Client: The target is a thioredoxin-like fold domain-containing protein from Obtectomera, possibly one domain of it.

Target sequence: MSLTIPFEPHDWLKNAMVYNKRFTNIPSKWIKENTDVLLLLFNTKGADKDGIVQKFYHIYECIKHANIPIEVIYVPLEETEDEMKASFEIQANWFTLMFDDSLVLELMYMYQITSVPHILVLKPDCTVISYHGIMDLEEYGKNAVITWLSTTACKKERKLNKEADMYGSNWNYLKIGTGDNKSIYRRRFALKS

Starting minibinder: RRLSRRERREYRRKLKRKNLNLALDYFESYFERARERSSDSDEVRDDAIEQIYNLAEFFFDDPDDEDDREYRREFERQAREYIRRRR

Consultant: All structures and binding effects here are computed predictions, not laboratory measurements.

Client: What do Y26R, E36K and F58Y do to the binder?

Consultant: Predicted affinity falls sharply, and no reliable complex emerges. Binder Tyr26 normally hydrogen-bonds to target Asp36, while Phe58 sits among the target's Cys62, Ile63, Ile68, Val145 and Ile146. That greasy pocket may resent a hydroxyl, though losing the Tyr26 ring could matter equally. The starting design remains the incumbent.

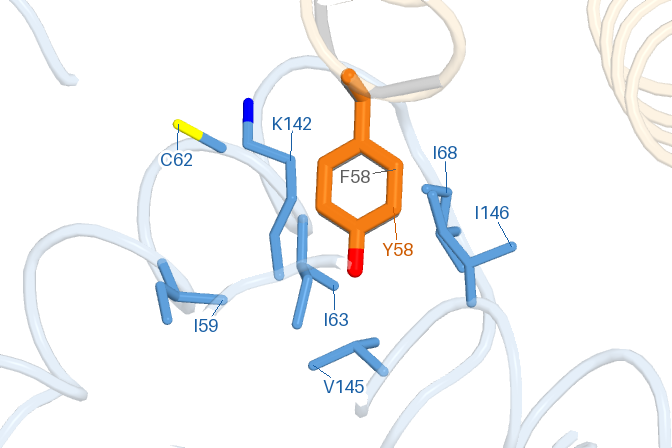
F58Y overlaid on the earlier pose near target Ile63 and Val145, with the old side chain gray, the new orange and target residues blue. Dashes in these pictures mark polar contacts in a single prediction; the discussion ignores those that don't recur across predictions.

Client: How about E36N, R37K and F58W?

Consultant: This mutant comes out far behind in the prediction, with no trustworthy placement. Tryptophan may overfill the Phe58 pocket, but the binder also replaces Arg37, which forms a salt bridge with target Asp165.

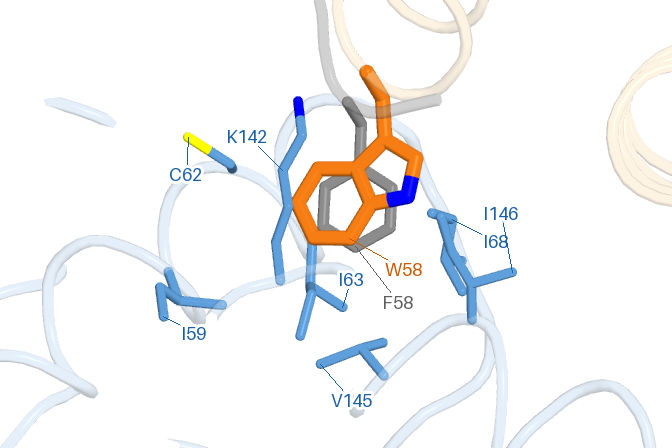
F58W beside target Cys62, Ile63 and Ile146.

Client: And S29E, R37Y, D47F and D64A?

Consultant: Predicted affinity rises, making this the incumbent. Binder Tyr37 trades the Asp165 salt bridge for contact with target Leu160, and Phe47 lies against target Leu174 and Ile176, where Asp47 touched Tyr185. The binder shifts, and its Tyr30 gains hydrogen bonds to the target backbone. Glu29 and Ala64 make no lasting contact, so the aromatics meeting nonpolar loop residues are the likelier cause.

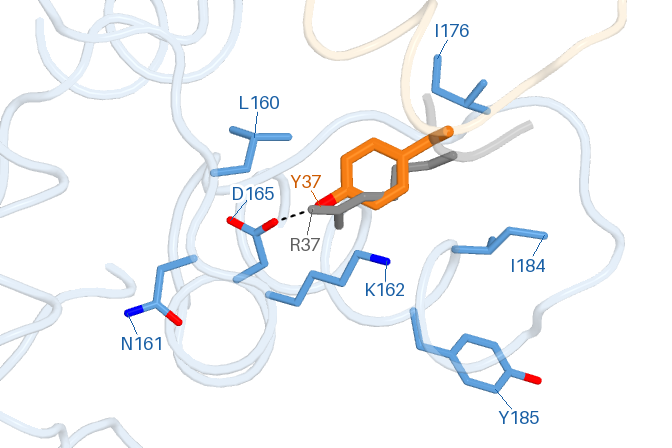
R37Y near target Leu160, Asp165 and Tyr185.

Client: What about K18E, Y30L, F47W and F58Q?

Consultant: They are predicted to be severely deleterious, leaving the binding mode uncertain. Leucine cannot make binder Tyr30's hydrogen bonds to the backbone of target Ala66, Asn67 and Ile68, and Gln58 offers a polar amide to a hydrophobic pocket. The blame cannot be divided.

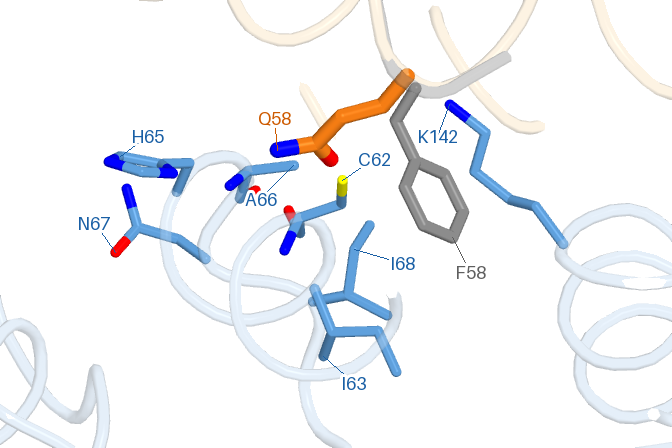
F58Q overlaid on the earlier pose near target Cys62, Ile63 and Ile68.

Client: Suppose we make D25A, E32R, L55I and F59R.

Consultant: Predicted affinity drops steeply, without a dependable complex. Binder positions 25 and 32 have no steady partners, and Leu55 only grazes the target. F59R is the natural suspect, putting a charge where a ring rests on target Ile146.

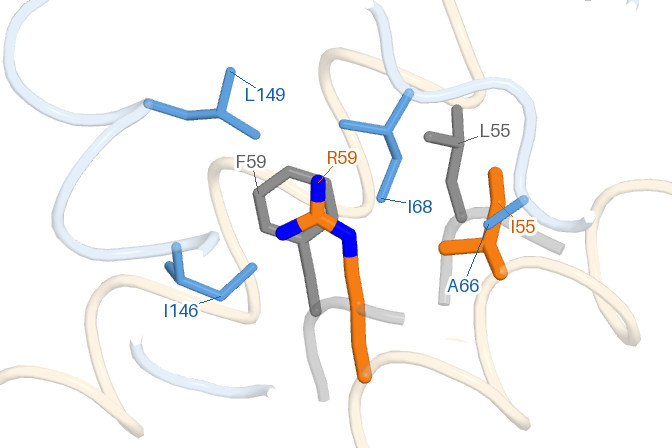
F59R and L55I near target Ala66, Ile68 and Ile146.

Client: What happens with L55I, E57D and D61L?

Consultant: The mutant comes out behind in the prediction. Binder Ile55 contacts target Ala66, and Asp57 keeps the backbone hydrogen bond to target Lys142. Leu61 touches that lysine but cannot replace Asp61's salt bridge. This loss may explain the decline, although the binder also moves and Tyr30 gives up hydrogen bonds.

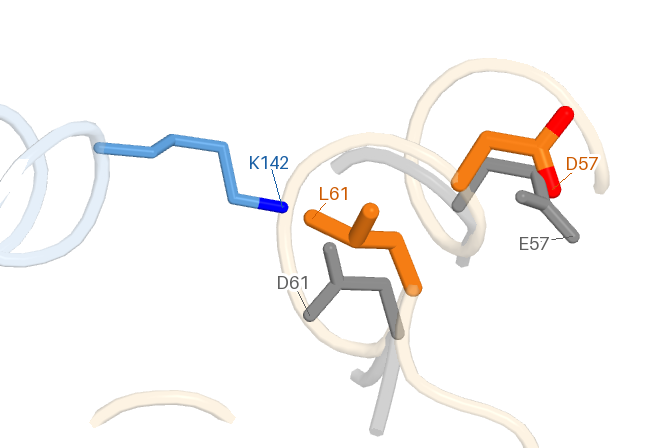
D61L and E57D beside target Lys142.

Client: And K18L, L22N and E50Q?

Consultant: Predicted affinity falls a long way, and the binder finds no convincing position. Of these binder residues, only Leu22 has steady contacts, with target Leu149 and Ser150. A polar asparagine probably covers that leucine poorly.

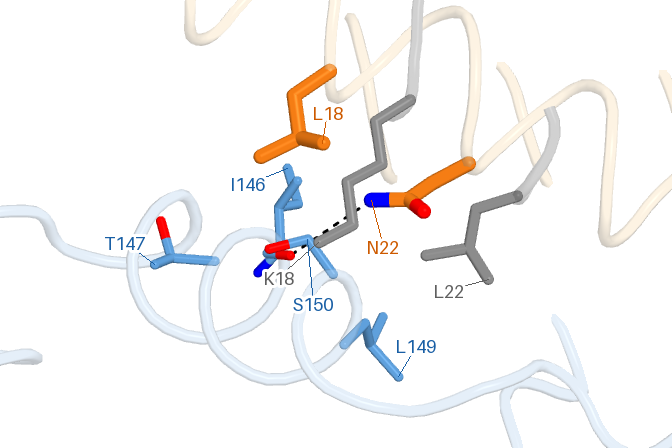
L22N and K18L near target Leu149 and Ser150.

Client: How do L22A, R33A and F59L fare?

Consultant: Far behind in the prediction, with the docking unresolved. Each shortens a binder side chain that touches the target: Leu22 at Leu149, Arg33 at Leu160 and Phe59 at Ile146. The combined loss of packing is a plausible cause.

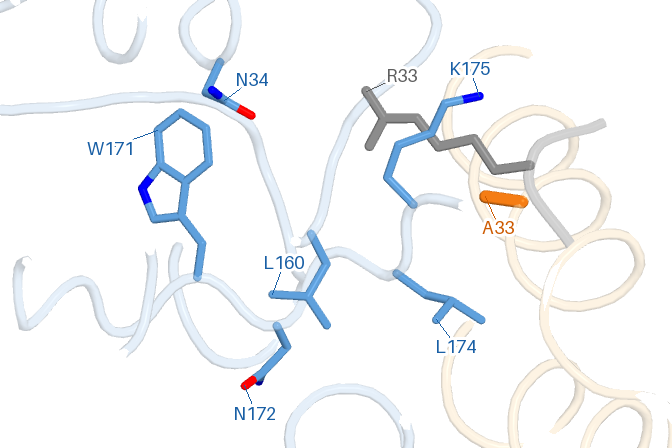
R33A near target Leu160 and Asn172.

Client: What of L22V, F47V and Q51L?

Consultant: The combination is predicted to be strongly deleterious. Binder Val22 loses target Leu149, and Val47 keeps Leu174 but misses Ile176. Leu51 also meets target Leu174, forfeiting glutamine's hydrogen bond to Asn67, and the binder shifts. The valines seem too short for these nonpolar patches.

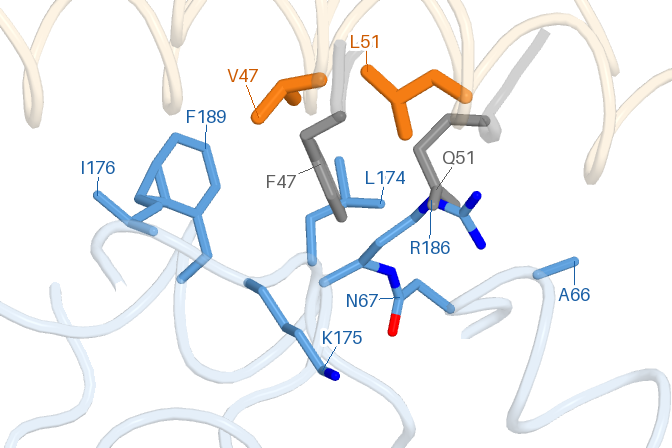
F47V and Q51L near target Asn67, Leu174 and Ile176.

Client: How about Y30F, R33E, E36S and E57D?

Consultant: They are predicted to be roughly neutral, so the incumbent stays. Binder Phe30 still touches target Asn67 without tyrosine's hydrogen bonds, while Glu33 gains a salt bridge to target Arg186. Ser36 leaves target Leu160, and Asp57 preserves its backbone bond. Gains and losses may cancel in the shifted arrangement.

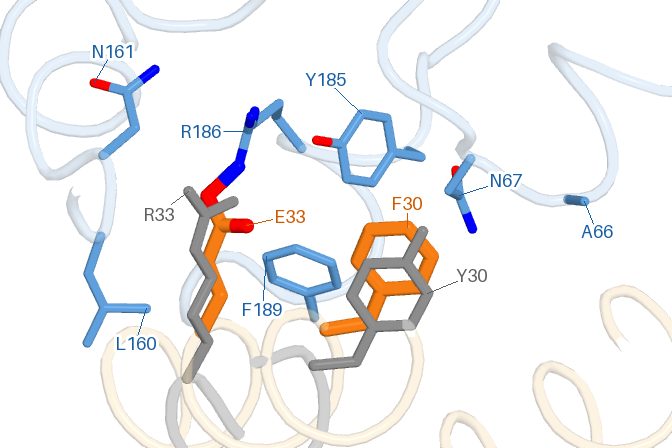
Y30F and R33E near target Asn67, Leu160 and Arg186.

Client: And Y26A, E32I and F47Y?

Consultant: Predicted affinity plunges, and no credible complex forms. Alanine removes both binder Tyr26's hydrogen bond to target Asp36 and its ring against Pro69. That seems the likeliest cause, though a hydroxyl on binder residue 47 could also suit its nonpolar neighbours poorly.

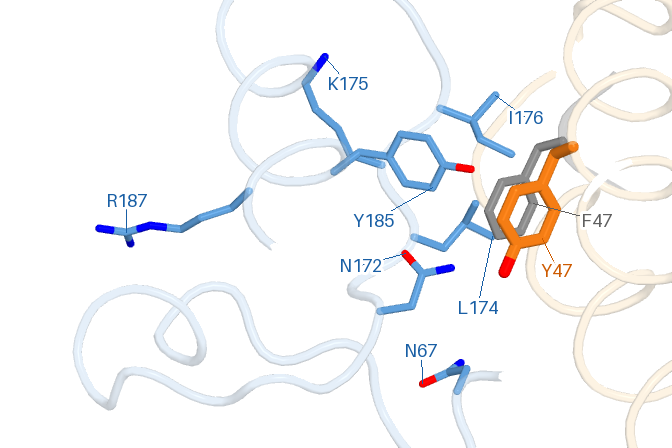
F47Y near target Leu174 and Ile176.

Client: What do K18Y, Y26P and F58M give?

Consultant: A large fall in predicted affinity, with no assured placement. Proline removes the Tyr26 side chain and can distort the binder's first helix. Met58 stays hydrophobic but lacks a flat ring; its own effect cannot be separated here.

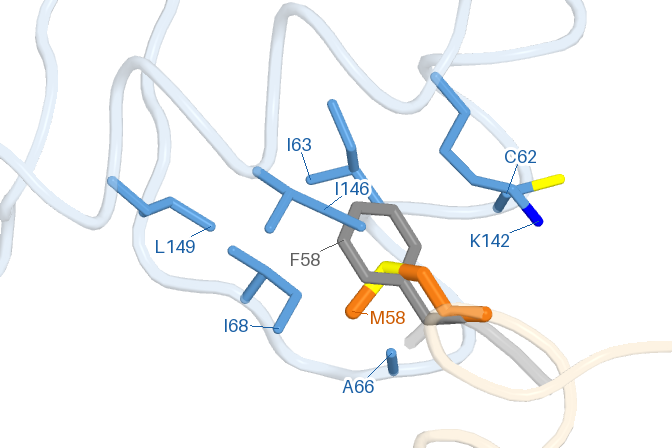
F58M overlaid on the earlier pose near target Ile63, Ile68 and Ile146.

Client: Consider Y26E, Y37M, E57R and F58L.

Consultant: These are predicted to be highly deleterious, and the model cannot settle on a complex. On the incumbent's geometry, binder Glu26 would face target Asp36 and Arg57 would approach target Lys142, both potentially repulsive. The rings at binder positions 37 and 58 disappear too.

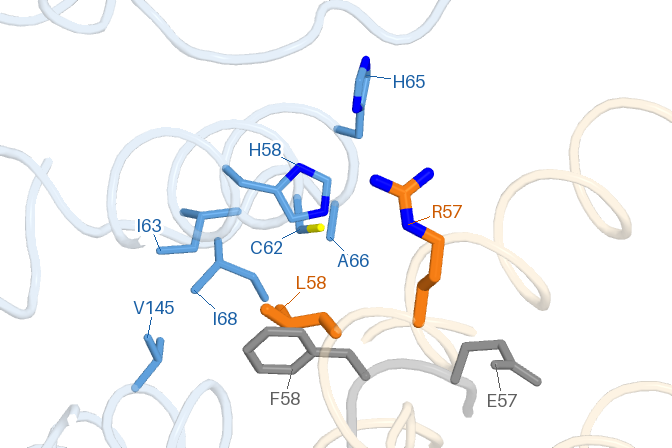
F58L and E57R near target Cys62, Ile63 and Val145.

Client: What about D25M, Y30F and E36A?

Consultant: This mutant comes out ahead in the prediction and becomes the incumbent. Binder Met25 reaches target Cys154 and Lys155, and Glu28 gains a salt bridge to that lysine. Ala36 only brushes target Leu160. Phe30 keeps contact with target Asn67, again suggesting that the hydroxyl is dispensable. No single substitution can claim the gain.

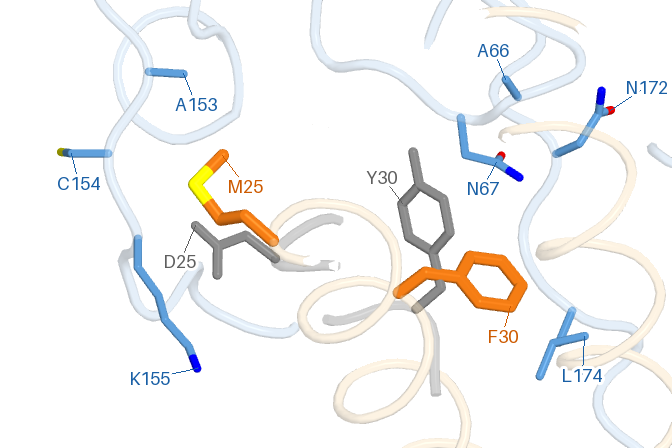
Y30F and D25M near target Asn67, Cys154 and Lys155.

Client: And M25D, Q51N and Q78R?

Consultant: Predicted affinity rises, and this mutant takes over. Restoring binder Asp25 surrenders methionine's packing, so that contact appears unnecessary. The shorter Asn51 keeps a hydrogen bond to the backbone of target Ala66 but releases Asn67; Arg78 has no steady partner. As the binder shifts, Tyr26, Phe30 and Tyr37 gain contacts with target Ile68, Ile176 and Asn161, respectively. That reseating may explain a gain the substituted residues' own contacts do not.

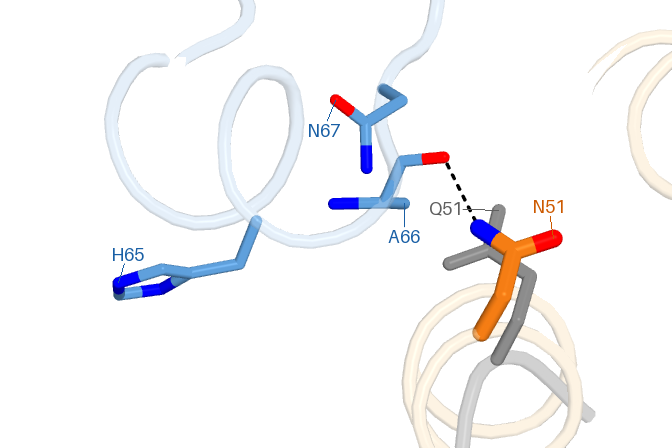
Q51N beside target His65, Ala66 and Asn67.

Client: Which design is best overall?

Consultant: That mutant, which is far ahead of the start in predicted affinity and has a confidently modelled interface. It carries S29E, Y30F, E36A, R37Y, D47F, Q51N, D64A and Q78R.

Final sequence: RRLSRRERREYRRKLKRKNLNLALDYFEEFFERARAYSSDSDEVRDFAIENIYNLAEFFFDDPADEDDREYRREFERRAREYIRRRR

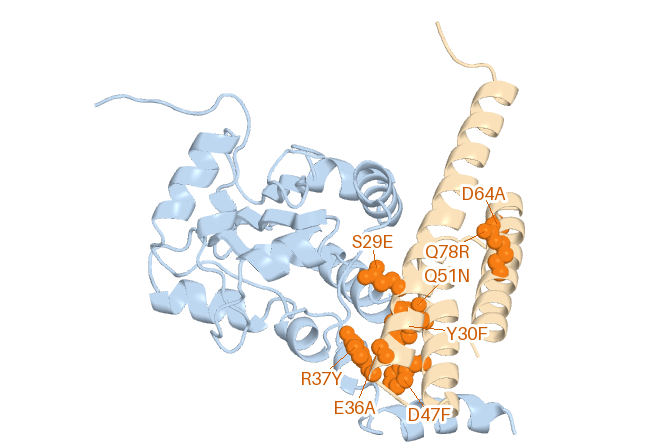
The final complex, with the target pale blue, the binder pale orange and side chains differing from the start as orange spheres.

Client: What does this target want from a binder?

Consultant: The predictions favor a hydrophobic centre: binder Phe58 in the pocket around target Ile63, Ile68 and Val145, Phe59 on Ile146, and Leu22 on Leu149. Binder Tyr26 adds a ring against target Pro69 and a hydrogen bond to Asp36. They also favor binder aromatics at 30, 37 and 47, gathered around target Ile176.

Polar partners complete the modelled interface. Binder Asn51 and Asn54 hydrogen-bond to the backbone of target Ala66 and His65, while binder Glu29, Arg33 and Asp61 pair with target Arg158, Asp165 and Lys142, respectively.

The predictions argue against shrinking the hydrophobic anchors, making them polar, enlarging Phe47 or Phe58, or removing Asp61's charge. Every mutant replacing binder Leu22, Tyr26, Phe47, Phe58 or Phe59 comes out far behind, although substitutions always come in groups, so each position's importance remains an inference.